# Fitting a minibinder to a DUF2147 protein

A phenylalanine stands just past a glycine-proline loop, near the end of a bacterial DUF2147 domain-containing protein. That protein is our target, and the starting design is a helical minibinder of 65 residues.

Target sequence: MKRLLAAAAILACTATPALAADPISGRWVTEEGDAVVTIGKCGASYCGKLSKYLETPPNGVNQKDVNNPNPRLRSRKLLGTPLLTNLTVDDDLWRGDIYDPRNGKTYRSVVRRKSASVLEVKGCIGPFCQTQNWRRAR

Starting binder: QEEEEEEFEELMIKLYQAAQQALENGDEAYAEYMKALLKSMKAKSSSESRRDYIQFILDKLFPNQ

Structure prediction before any mutation:
């Protein structure tokens, strides 16, 4: 009894995970309000896939990834495509890449939990970032 | 090559700061001048990566245009 309590006290002195970045997994409505991105574990990192349309895209729900720089990927449906990739914890943030299918460009991404219901998603070139606030889906 | 990319990035930062200041000050004439300058620089650049960089700055400074 006393020896187990002493061992538990020693382990309780290990560094707390309070310095770790907040979790980002879940379903998130994009800032435009037209789509849901589902973030979850994808192998050793996290990724965010376009999982649902909230507004039907102009070319219908079977819209393809036509602007992708890789010709082999141009026939894939946008639905299910990873938009956020290689997301890993770095200090109090998540860092990875964000793909914009409207122009086929991939940007460096910084992601953080702003609150329980708001995810801050940045796409960056050099020191410049564009910021979106995504809201947790119901 | 690395030195040239650093010079380009420094120029973009300076132009961004000048344009941002014009917008904050409500100097519409100078803001329009900076917009036209950035568009001209993009049009004259043969580098896709530089054109993408300039377009990103234009979208950030002038998001509805």
């Amino acid at each position: 009894m006393k020896r187990l309590l002493a061992a538990a006290a020693i382990l309780a002195c290990t560094a707390t995970p309070a310095l770790a970045a907040d979790p980002i997994s879940g379903r998130w409505v994009t800032e435009e309000g037209d789509a849901v991105v589902t973030i979850g574990k994808c192998g050793a990192s996290y990724c965010g896939k376009l999982s649902k349309y909230l507004e039907t895209p102009p070319n219908g729900v079977n819209q393809k990834d036509v602007n992708n720089p890789n010709p082999r990927l141009r026939s894939r449906k946008l639905l299910g495509t990873p938009l956020l990739t290689n997301l890993t914890v770095d200090d109090d943030l998540w860092r990875g890449d964000i793909y914009d299918p409207r122009n086929g460009k991939t940007y460096r991404s910084v992601v953080r939990r702003k609150s329980a219901s708001v995810l801050e998603v940045k796409g960056c070139i050099g020191p410049f970032c564009q910021t979106q606030n995504w809201r947790r889906a119901r | 090559q690395e030195e040239e990319e650093e010079e380009f990035e420094e120029l973009m930062i300076k132009l961004y700061q000048a344009a941002q200041q014009a917008l904050e000050n409500g100097d519409e004439a100078y803001a329009e001048y900076m917009k036209a300058l950035l568009k001209s620089m993009k049009a004259k650049s043969s580098s896709e990566s530089r054109r993408d960089y300039i377009q990103f700055i234009l979208d950030k400074l002038f998001p509805n245009q």

Every structure and outcome here is a computed prediction, untested by experiment. Each step makes one or more replacements in the baseline, the best design so far.

## Step 1: Glu9 to Val

Glu9 sits in the binder's first helix, with no assignable contacts because the starting design has no reliable placement on the target. Is the Val9 variant predicted to be a poorer binder than the baseline?

Result: Yes, a poorer one. Its placement is also uncertain, so contacts cannot explain the loss.

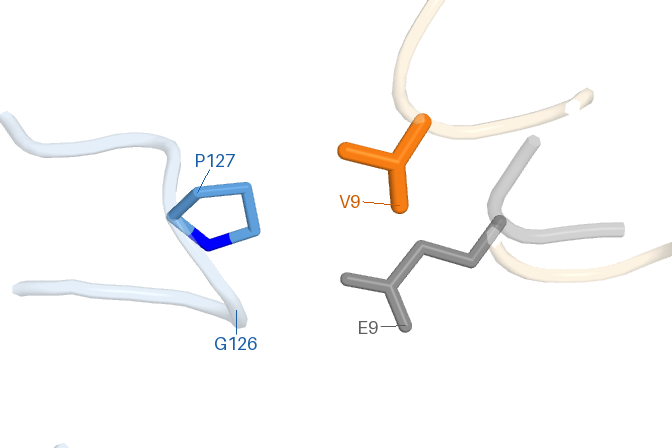
Binder Glu9 to Val near target Gly126 and Pro127, with the old side chain gray, the new one orange and target residues blue. Only one of the repeated predictions is pictured each time, with dashes for its possible hydrogen bonds; a bond that most other predictions lack is treated as absent in the text.

## Step 2: Glu9 to Leu

The same glutamate becomes leucine, which generally suits a helix better than valine does. Does predicted binding drop?

Result: Yes, it drops. The binder still has no settled position, and valine's poor fit to helices seems unlikely to be the whole story.

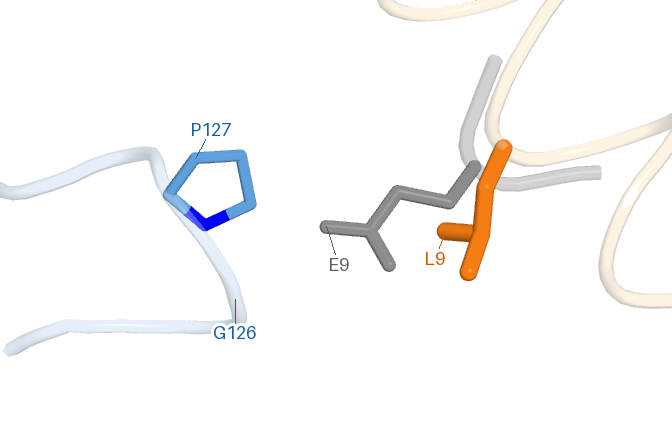
Binder Glu9 to Leu, with target Gly126 and Pro127.

## Step 3: Glu9 to Ala, Ile13 to Val, Phe56 to Asn, Lys60 to Val

Four binder side chains shrink, two in the first helix and two in the third, none with a known partner. Is the target expected to be bound more firmly?

Result: No, less firmly. The complex remains uncertain, and no single replacement can be blamed.

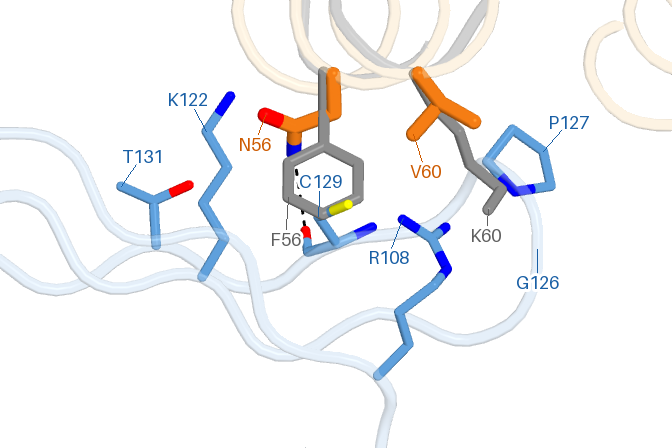
Binder Phe56 to Asn and Lys60 to Val, the old binder overlaid on the new pose, with target Arg108, Lys122, Gly126, Pro127, Cys129 and Thr131.

## Step 4: Lys60 to Arg

In the binder's third helix, Lys60 becomes arginine, keeping its positive charge. Is this a poorer binder in the prediction?

Result: Yes, poorer. No dependable arrangement emerges to show why, and the starting design remains the baseline.

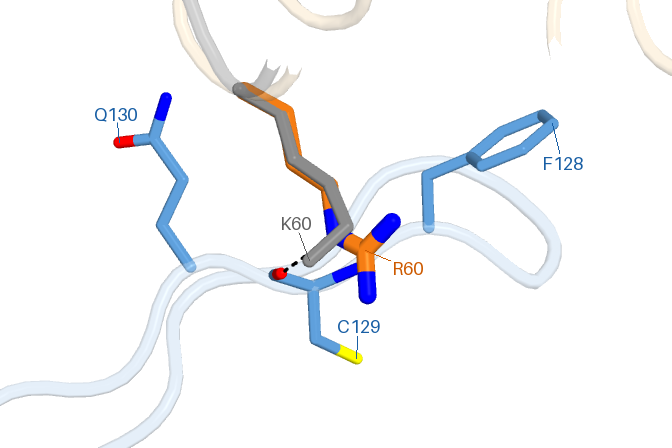
Binder Lys60 to Arg, with target Phe128, Cys129 and Gln130.

## Step 5: Lys60 to Leu

The same lysine becomes a shorter, uncharged leucine. Does computed binding drop?

Result: No, it climbs sharply, and this variant becomes the baseline. The binder now docks convincingly, with Leu60 against the target's Phe128 and Gln130. Leucine probably covers the aromatic ring without the cost of pulling a charge out of water.

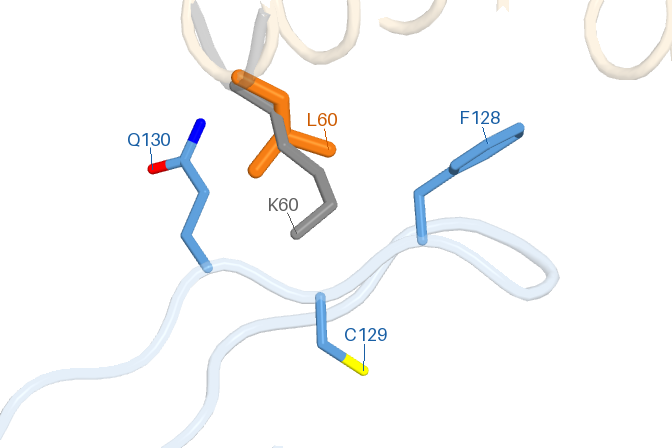
Binder Lys60 to Leu, with target Phe128, Cys129 and Gln130.

## Step 6: Met12 to Leu, Phe56 to Gln, Ile57 to Trp, Asp59 to Leu

The binder's Phe56 lies across target Tyr107, Gly123, Cys124, Ile125, Phe128, Cys129 and Gln130. Binder Ile57 rests on Phe128, while Met12 grazes that ring and Asp59 grazes Gln130. Do these replacements give a firmer predicted hold?

Result: No, a far weaker one, with no trustworthy docking. Losing the broad face of Phe56 or crowding in a tryptophan could be responsible, but the effects cannot be separated.

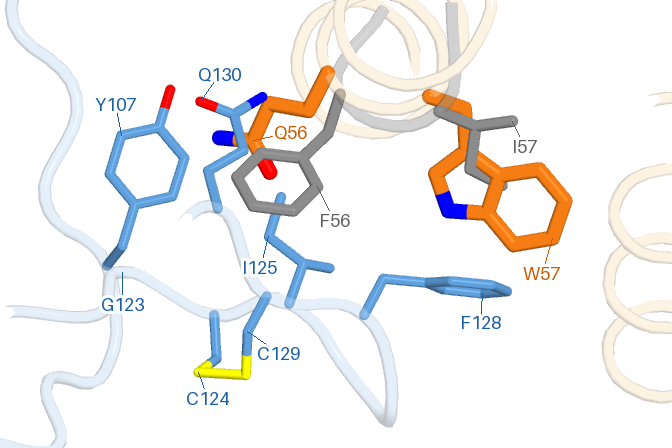
Binder Phe56 to Gln and Ile57 to Trp, overlaid on the earlier pose, with target Tyr107, Gly123, Cys124, Ile125, Phe128, Cys129 and Gln130.

## Step 7: Leu60 to Asp

Binder Leu60, which meets target Phe128 and Gln130, becomes a short, acidic residue. Is the variant modelled as a poorer binder?

Result: Yes, far poorer, and its position becomes uncertain. A carboxylate prefers water to an aromatic face, which may be why it cannot stand in for leucine.

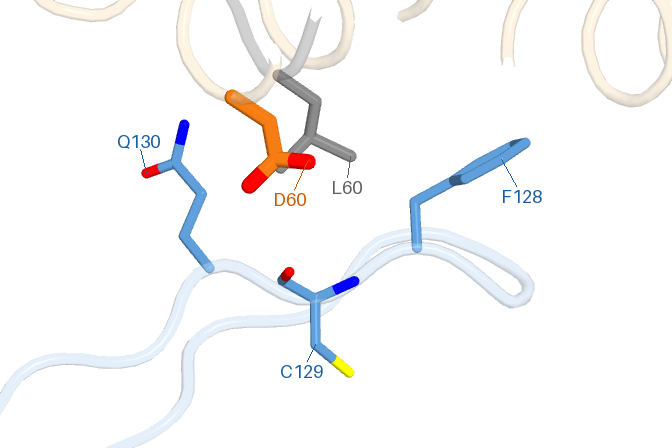
Binder Leu60 to Asp, with target Phe128, Cys129 and Gln130.

## Step 8: Glu28 to Tyr

Glu28, in the binder's second helix, has no lasting contact with the target. With tyrosine there, does predicted binding drop?

Result: No, it holds about steady, and the baseline keeps Glu28. Tyrosine also stays out of the interface, which probably explains the indifference.

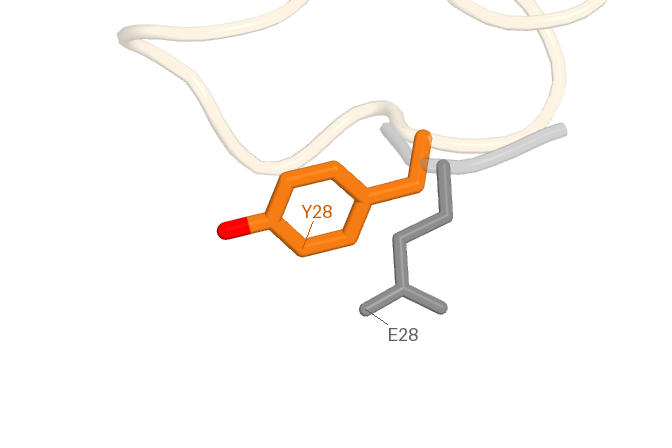
Binder Glu28 to Tyr, with no target residue near enough to draw.

## Step 9: Glu9 to Leu

This replacement returns with Leu60 in place, and binder Glu9 now leans on target Pro127. Is the target expected to be held more firmly?

Result: No, much less firmly, and the docking is no longer reliable. Leucine seems a natural partner for proline, so the contact does not explain this. Glutamate may be valuable for its charge or its ease in water.

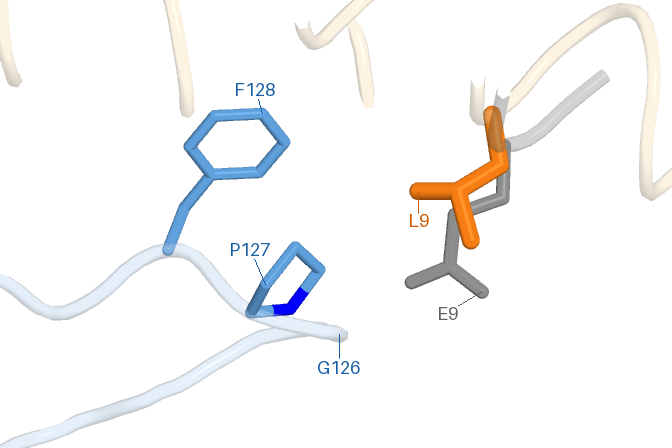
Binder Glu9 to Leu, with target Gly126, Pro127 and Phe128.

## Step 10: Glu3 to Gln, Ile13 to Val, Ala36 to Gln, Asp59 to Asn

Binder Ile13 touches target Pro127 and Phe128, and Asp59 brushes target Gln130. Glu3 and Ala36, in the binder's first and second helices, have no regular target partners. Is this combination a poorer predicted binder?

Result: Yes, poorer. Val13 keeps Phe128 but loses Pro127, while Asn59 and both new glutamines make no consistent contact. The shorter reach at position 13 is one plausible cause.

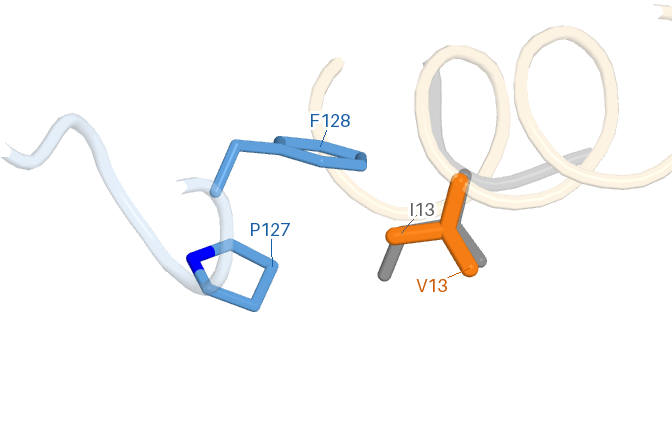
Binder Ile13 to Val, with target Pro127 and Phe128.

## Step 11: Ile13 to Val

Now only binder Ile13 changes, giving up one carbon beside target Pro127 and Phe128. Does modelled binding drop?

Result: Yes, it drops. Valine again reaches Phe128 and misses Pro127. This replacement is enough to cause a loss by itself, suggesting that isoleucine's extra length matters for reaching the target's loop.

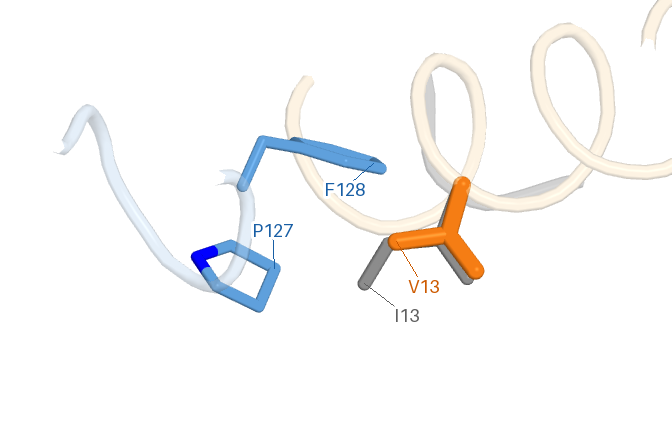
Binder Ile13 to Val alone, with target Pro127 and Phe128.

## Step 12: Leu60 to Tyr

An aromatic ring replaces binder Leu60 next to target Phe128 and Gln130. Is the predicted grip firmer?

Result: No, it is far looser, and the binder cannot be placed with confidence. Aromatic rings often pair well, but tyrosine may be too bulky or rigid for this spot.

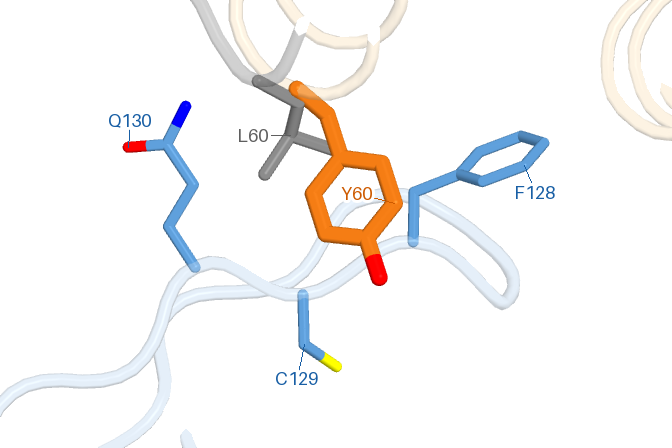
Binder Leu60 to Tyr, with target Phe128, Cys129 and Gln130.

## Step 13: Glu48 to Arg, Asp52 to Asn, Phe56 to Tyr, Asp59 to Asn

On the binder's third helix, Glu48 and Asp52 form salt bridges with target Lys105, and Asp52 also presses against it. Binder Phe56 covers the target patch around Ile125 and Phe128, and Asp59 skims Gln130. Is the variant computed to bind more poorly?

Result: Yes, far more poorly, with no clear binding mode. Removing the acids and putting a positive charge near Lys105 is a likely cause, though the added hydroxyl at position 56 may contribute.

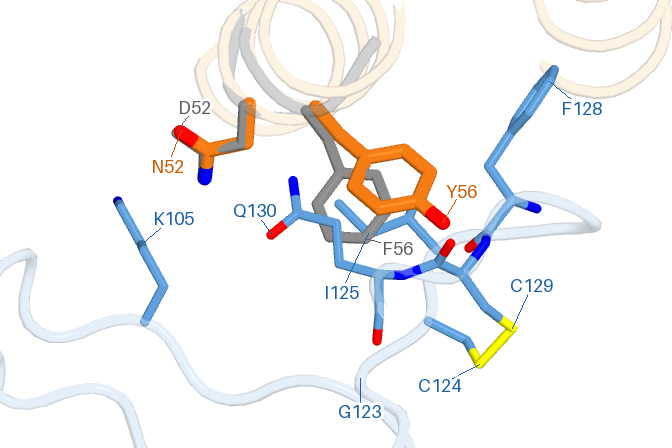
Binder Phe56 to Tyr and Asp52 to Asn, overlaid on the earlier pose, with target Lys105, Gly123, Cys124, Ile125, Phe128, Cys129 and Gln130.

## Step 14: Glu28 to Tyr, Ser46 to Asp, Ser49 to Ala, Ile57 to Val

Of these binder residues, only Ile57 steadily touches the target, at Phe128. Ser46 lies in a loop and Ser49 in the third helix. Does predicted binding drop?

Result: No, it climbs, and all four replacements enter the baseline. Val57 still meets Phe128 and the others stay off the target, so contacts do not explain the gain. Asp46 and Ala49 might steady the start of the third helix, but neither is tested alone.

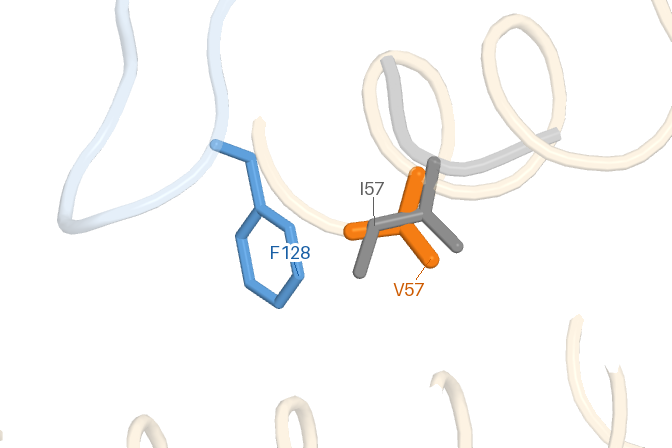
Binder Ile57 to Val, with target Phe128.

## Step 15: Met12 to Glu, Tyr53 to Arg, Val57 to Phe, Asp59 to Arg

Tyr53, in the binder's third helix, lies against target Ile125 and Phe128. Binder Val57 also meets Phe128, while Met12 and Asp59 lightly touch target Phe128 and Gln130, respectively. Is firmer binding expected?

Result: No, far weaker binding, and the placement becomes doubtful. New charges around a nonpolar patch could be at fault, as could the extra bulk at position 57.

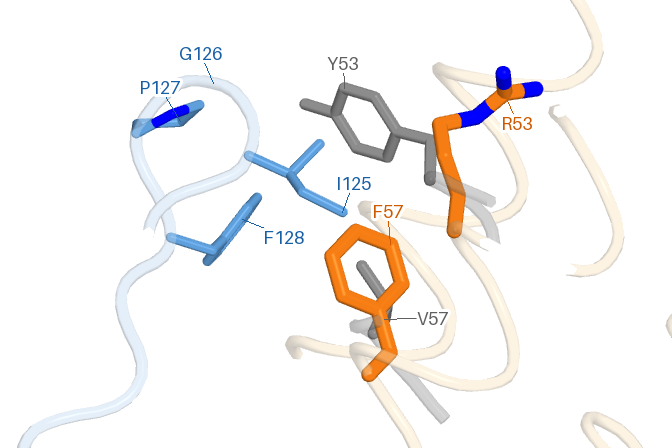
Binder Tyr53 to Arg and Val57 to Phe, with target Ile125, Gly126, Pro127 and Phe128.

## Step 16: Tyr53 to Met

Binder Tyr53, against target Ile125 and Phe128, trades its ring for a flexible, nonpolar chain. Is this a poorer predicted binder?

Result: No, it is a better one, and becomes the baseline. Met53 keeps both partners. Elsewhere, binder Met12 settles onto Phe128, while Phe56 loses target Gly123 and Cys124. Methionine's flexibility may let the helices close more snugly around Phe128.

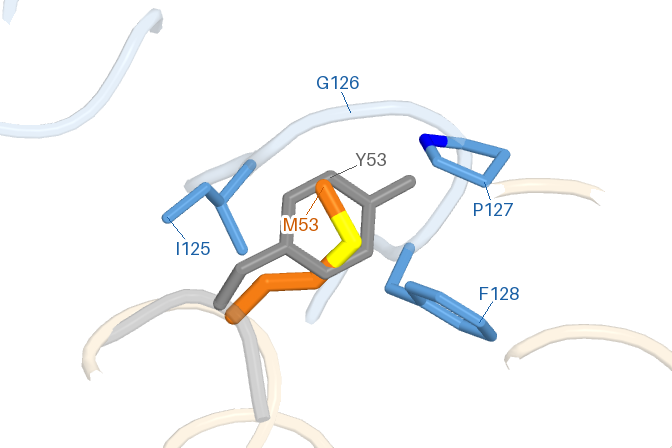
Binder Tyr53 to Met, with target Ile125, Gly126, Pro127 and Phe128.

## What this target wants

The best design comes from step 16 and is predicted to bind far better than the start. It carries Glu28 to Tyr, Ser46 to Asp, Ser49 to Ala, Tyr53 to Met, Ile57 to Val and Lys60 to Leu.

Final binder: QEEEEEEFEELMIKLYQAAQQALENGDYAYAEYMKALLKSMKAKSDSEARRDMIQFVLDLLFPNQ

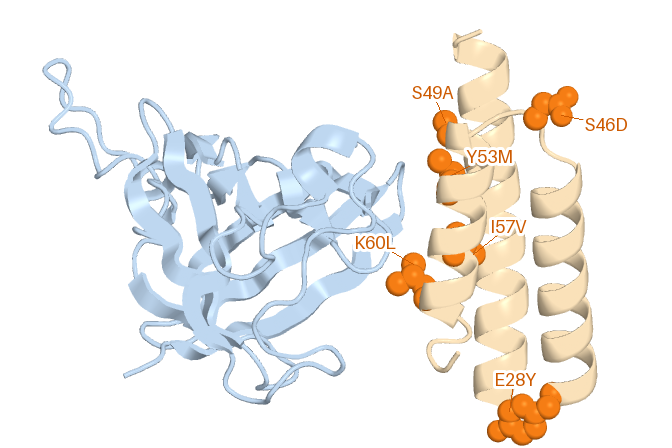
The whole final complex, with the target pale blue, the binder pale orange and side chains that differ from the start as orange spheres.

The predictions favor a largely nonpolar cradle around the target's Phe128, built from Met12, Ile13 and Tyr16 on the binder's first helix and Met53, Phe56, Val57 and Leu60 on its third. Single replacements give the clearest preferences: a medium-sized aliphatic leucine at 60, isoleucine at 13 to reach target Pro127, and flexible methionine over tyrosine at 53.

They also favor keeping binder Glu9 beside target Pro127. Binder Phe56 spans target Tyr107, Ile125, Phe128, Cys129 and Gln130, and the acidic Glu48 and Asp52 pair with target Lys105. These three binder residues look worth preserving, though they are only ever changed in groups.

On the binder, the predictions argue against a charge or tyrosine at 60, valine at 13, and valine or leucine at 9. More tentatively, they disfavor large aromatics at 57, more polar residues at 56, charges at 12 and 53, and a positive charge facing the target's Lys105.